The starting design is a 66-residue minibinder that lays two helices against its target, the prophage CP4-57 regulatory protein from Gammaproteobacteria. All structures and binding effects described here are computed predictions, and none has been measured.

Target sequence: MIEQLQTPSQDYVVREKTLEAQTIPTDYLIREKEREALTTLGRTQAWVLEQQGLFPKRRKLYAGGNINVWLMSEISEWIQSRESVQ

Starting design: ATREELIQFMIPFLDYEERQIREILRERRAAAAAGPEGAGDDDDDDDAVVEAYLAPYHEILELLLS

Backbone model:
Amino acid sequence: MIEQLQTPSQDYVVREKTLEAQTIPTDYLIREKEREALTTLGRTQAWVLEQQGLFPKRRKLYAGGNINVWLMSEISEWIQSRESVQ
Amino acid sequence: ATREELIQFMIPFLDYEERQIREILRERRAAAAAGPEGAGDDDDDDDAVVEAYLAPYHEILELLLS
């Protein structure tokens, strides 16, 4: 028997929460261009901060290769850790 | 000029130099192709050129930072 009664917005809320819970908590890799766009840091500034331990360490996409990548979660943590001033 | 002043000059200068190099590479690629497409897929080649150019300057910065 199909239920004929109108279901209140709680069903809608449950589906929304289920969708959020079904969102894969995935990390992913970003390359230099996107890293710069997300952080506003140029290549040399980011490299300097990295040498000082103040920016996420880059990884190589392939062993022995030259393509630098970053974990998005580490970039996000760095972004969120910026201190507000005044 | 102090070490700190040199570092503070080199960082924005090198970031500016990179942007100029990338514009030059983009212009040459567009002229050679006679029709610029896929500008995004050229990032890996440009990155290698930029890294090679910056490497000796980053070595200098590494010494200044030590």

On the binder's first helix, Ile11 and Leu14 rest against target Thr44, Asp15 hydrogen-bonds to the backbone of target residues 43 to 45, and Glu18 forms a salt bridge with target Arg43. On the second, Asp47 and Glu51 also pair with that arginine, His58 hydrogen-bonds to target Thr44, and Leu61 and Leu65 lie against target Trp47 and Val48, respectively. Each round makes substitutions in the best design so far, the incumbent.

With H58F and L65Y, predicted affinity for the target falls sharply. Phe58 still touches target Thr44 and Trp47 but cannot form histidine's hydrogen bond, while Tyr65 leaves target Val48 for Trp47 and Gln51. The missing bond may matter, though either substitution could be responsible.

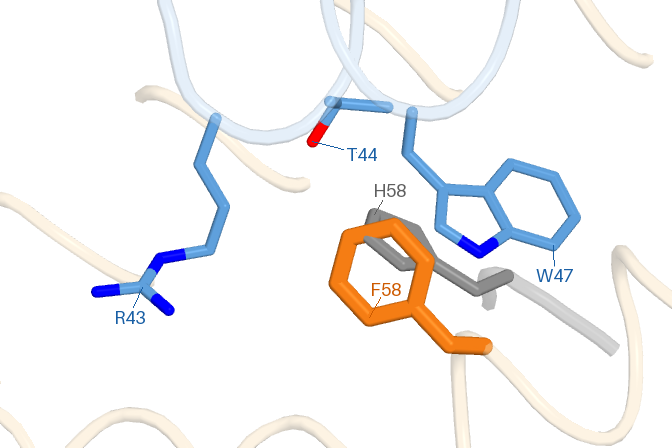
H58F beside target Arg43, Thr44 and Trp47, with the old side chain gray, the new one orange and target residues blue. These views use one predicted model apiece and draw its polar contacts as dashes; the text follows the consensus of the predictions, so the two can differ.

The D15H and L61Q variant is predicted to perform far worse than the incumbent, and it cannot be placed reliably on the target. The substitutions remove a carboxylate suited to backbone NH groups and put a polar amide where leucine met target Trp47. Either could be costly.

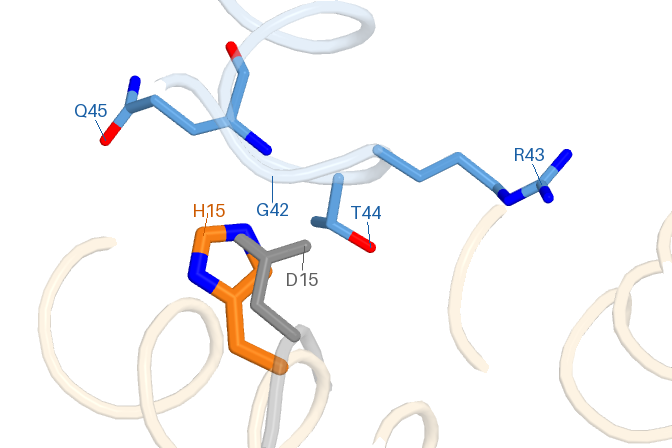
D15H laid onto the earlier design's pose, with target Gly42, Arg43, Thr44 and Gln45.

All told, the D43E variant is expected to bind about as well as the incumbent. Binder Asp43 only grazes target Lys33, whereas the longer glutamate lies against it and hydrogen-bonds to its backbone. This apparently adds little, and the aspartate stays.

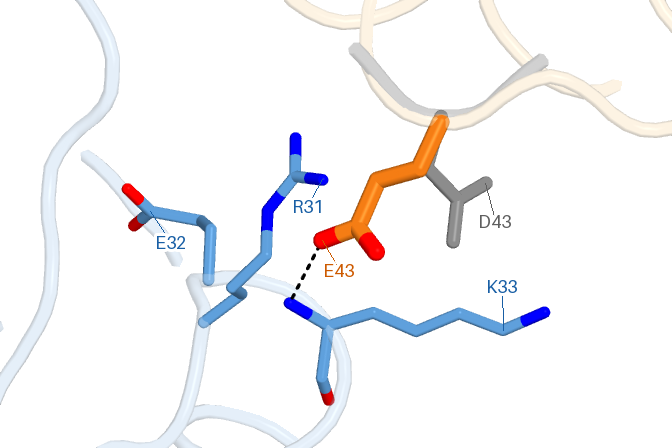
D43E with target Arg31, Glu32 and Lys33.

Should the binder carry L14Y, its computed affinity drops. Tyrosine touches target Thr44 just as leucine does, but binder Ile11 loses target Val48 and Asp15 gives up a backbone hydrogen bond. The substitution may unsettle the first helix, despite small gains elsewhere.

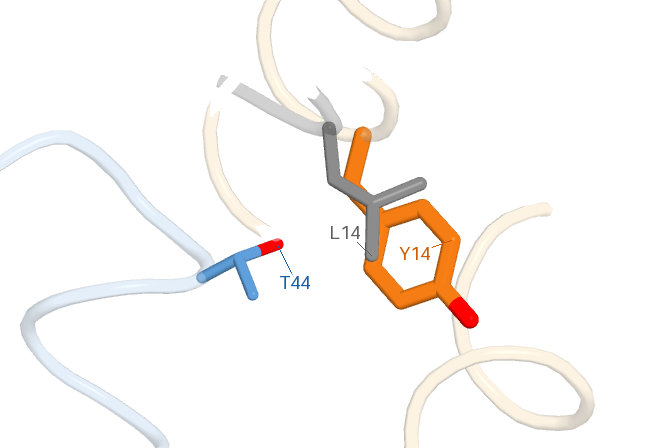
L14Y with target Thr44.

Once L14F and D43N are made, the modelled interaction is largely preserved, and neither is kept. Phe14 maintains the contact with target Thr44, and binder Asn43 gives up only a faint touch on target Lys33. A ring thus seems tolerable at position 14, hinting that tyrosine's hydroxyl was the difficulty.

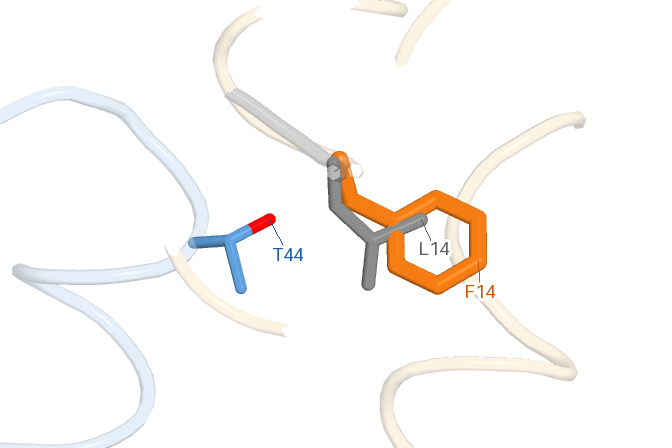
L14F with target Thr44.

Compared with the incumbent, V50W with L65S produces looser predicted binding. Trp50 stays against target Arg43, but the short, polar Ser65 loses target Val48. The binder shifts, gaining hydrogen bonds to target Gln51 and Gln52 while its Ile11 leaves target Thr44 and Gln45. Added bulk or lost hydrophobic contact could explain the move.

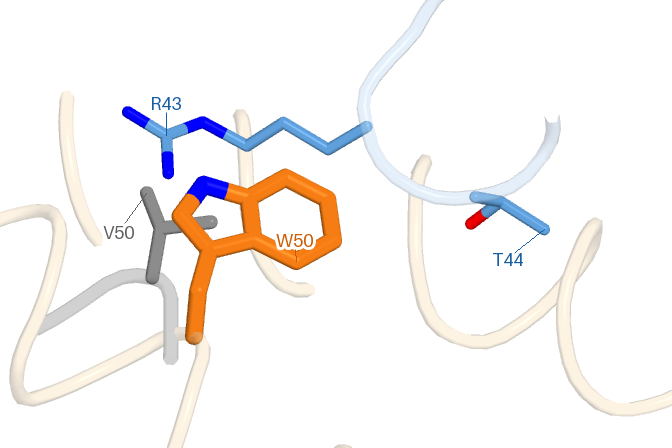
V50W with target Arg43 and Thr44.

With R22W and D47W, predicted affinity falls steeply. Position 22 sheds a positive charge near target Arg43, but its tryptophan finds no lasting partner. The binder's new Trp47 meets target Glu32 and Asn66 instead of pairing with Arg43, and binder Asp44 loses its salt bridge to target Arg31. The lost charge pairs are a likely cost.

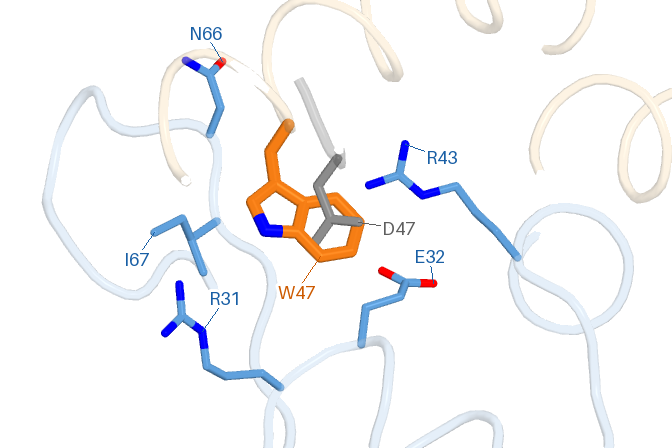
D47W with target Arg31, Glu32, Arg43, Asn66 and Ile67.

Against the target, the R22D variant is predicted to perform on par with the incumbent and is not adopted. Repulsion from target Arg43 becomes a salt bridge, but Asp22 sits near the like-charged target Glu36, and binder Glu51 loses its own bridge to Arg43. Gains and losses plausibly cancel.

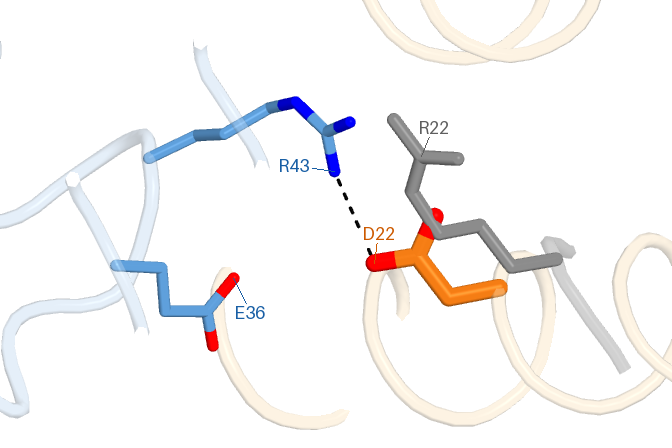
R22D with target Glu36 and Arg43.

Overall, the D47L and L61A variant is expected to bind far more weakly, and its position on the target is uncertain. Leucine cannot form aspartate's salt bridge with target Arg43, and alanine offers target Trp47 much less surface than Leu61 does. The two effects cannot be separated.

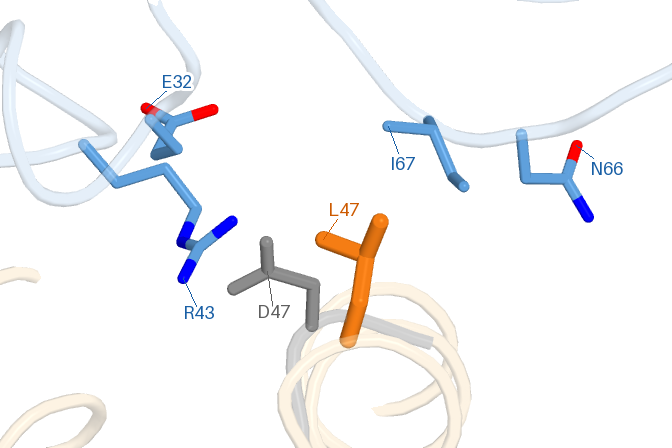
D47L with target Glu32, Arg43, Asn66 and Ile67.

Should the binder carry H58Y, its predicted affinity rises, and this variant becomes the incumbent. Tyrosine keeps histidine's contacts with target Thr44 and Trp47 and adds a hydrogen bond to the Thr44 backbone. A ring with a farther-reaching polar tip seems to suit this spot. Binder Asp47 and Glu51 also gain salt bridges to target Arg31 and Lys60, respectively, while binder Ile11 and Asp15 lose some contacts.

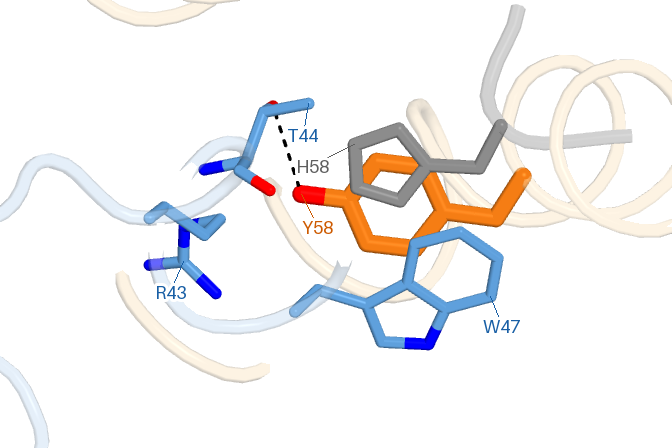
H58Y with target Arg43, Thr44 and Trp47.

Once D47Y and L61Y are made, the modelled interaction is badly undermined. Binder Tyr47 lies against target Glu32 and Lys33, forfeiting the bridges to Arg31 and Arg43, while Tyr61 hardly reaches target Trp47. Binder Tyr58 also loses its backbone bond. Neither ring appears to replace what it displaced.

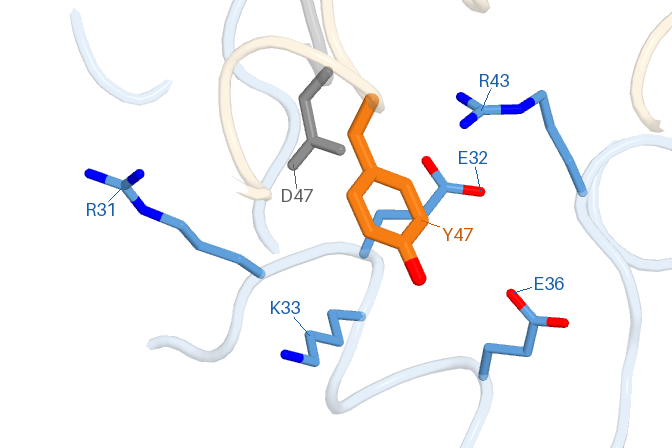
D47Y with target Arg31, Glu32, Lys33, Glu36 and Arg43.

Together, V50I and E51D produce tighter predicted binding, and both pass into the new incumbent. Ile50 lies against target Arg43 as valine did, with one more carbon to offer. The shorter Asp51 keeps the bridge to that arginine but lets go of target Lys60, Asn66 and Asn68. A snugger fit around Arg43 is possible, but the contacts do not explain the gain or assign it to either substitution.

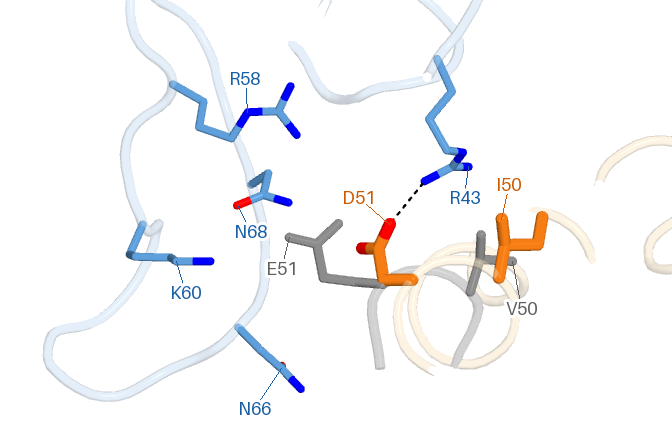
E51D and V50I with target Arg43, Arg58, Lys60, Asn66 and Asn68.

With I24E and A33G, computed affinity stays about where it was, and neither is retained. Both positions lie on the binder's first helix and have no persistent contact with the target before or after, which probably explains the indifference.

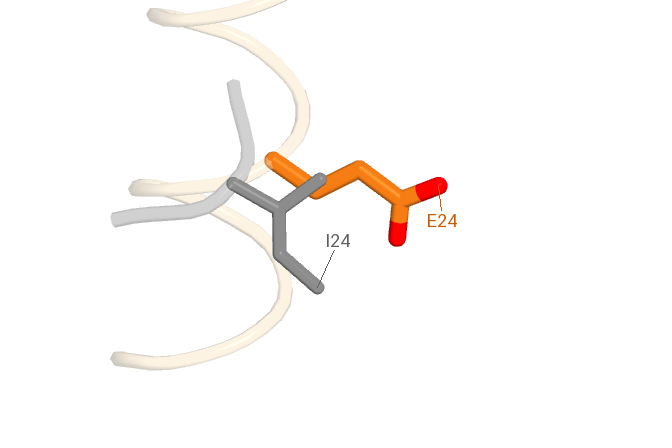
I24E, with no target residue close enough to draw.

The Y58Q variant is predicted to perform far worse than the incumbent. Glutamine still touches target Trp47 but neither rests against Thr44 nor hydrogen-bonds to it. Binder Asp15 recovers bonds to the target backbone without making up the loss. Polarity alone seems insufficient at position 58, where a rigid ring may hold the polar group in place.

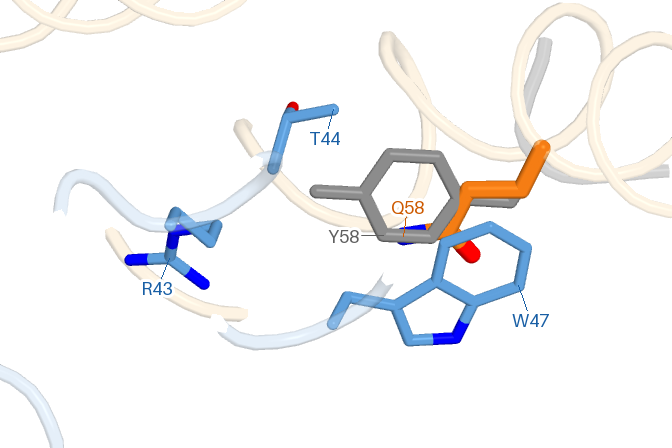
Y58Q with target Arg43, Thr44 and Trp47.

On balance, the G40Q variant is expected to bind much as the incumbent does, and it is set aside. This position lies in the loop between the binder's helices, where neither glycine nor glutamine engages the target consistently.

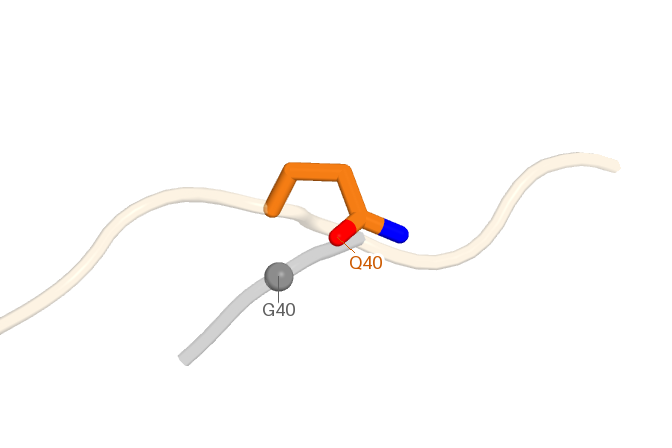
G40Q, with the old binder laid onto the new pose and no target residue close enough to draw.

Should the binder carry E62A, its predicted affinity holds roughly steady, so the incumbent stands. Glu62, on the second helix, leans against target Trp47, which alanine only brushes. That contact appears dispensable.

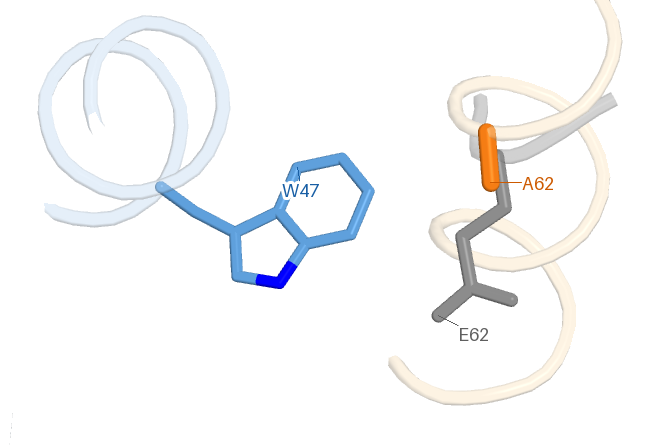
E62A with target Trp47.

Once G38S and D47N are made, the modelled interaction weakens. Loop position 38 stays clear of the target, while Asn47 trades salt bridges with target Arg31 and Arg43 for a hydrogen bond to Arg43. Since asparagine nearly matches aspartate in shape, lost charge is the likelier cause, although an effect of the loop cannot be excluded.

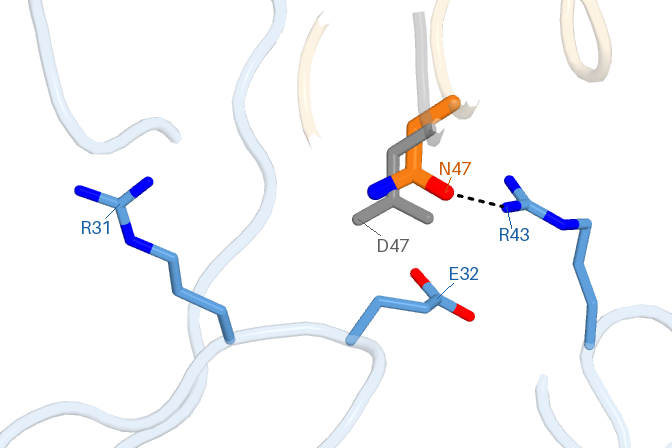
D47N with target Arg31, Glu32 and Arg43.

Compared with the incumbent, E5A with E62A produces about equivalent predicted binding, and neither is carried forward. Position 5, on the first helix, has no regular target partner, and Ala62 again only skims target Trp47. Binder Asp47 loses its bridge to target Arg31, suggesting that this bridge is not essential.

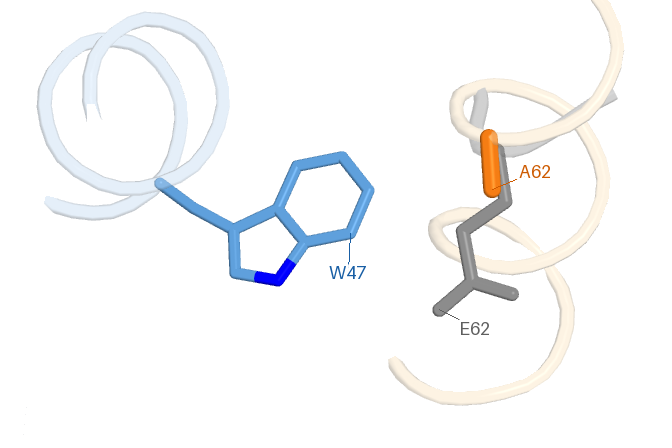
E62A with target Trp47.

The best design overall carries V50I, E51D and H58Y. Its interface is modelled with confidence, and it is predicted to bind far better than the starting design.

Final design: ATREELIQFMIPFLDYEERQIREILRERRAAAAAGPEGAGDDDDDDDAVIDAYLAPYYEILELLLS

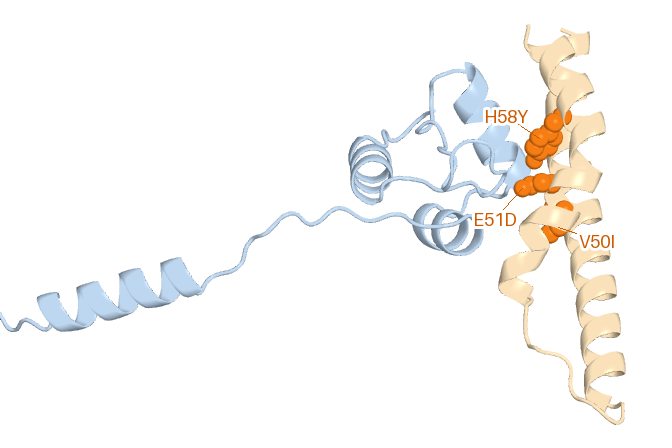
The final complex, with the target pale blue, the binder pale orange and side chains that differ from the start as orange spheres.

The predictions favor a binder that surrounds target Arg43 with carboxylates, from Glu18, Asp47 and Asp51, and sets a modest hydrophobic side chain, Ile50, against it. At binder position 58 they favor tyrosine, an aromatic ring that contacts target Thr44 and Trp47 while hydrogen-bonding to the threonine. Aliphatic residues at binder positions 11, 14, 61 and 65 cover the patch formed by target Thr44, Trp47 and Val48.

They disfavor glutamine at binder position 58 and tyrosine at 14. Every variant that removes the charge at binder position 47, or replaces Leu61 or Leu65, also fares worse, though always alongside a second substitution. Binder positions 5, 24, 33, 40, 43 and 62 tolerate the changes tried, and an extra salt bridge from position 22 brings no clear predicted benefit.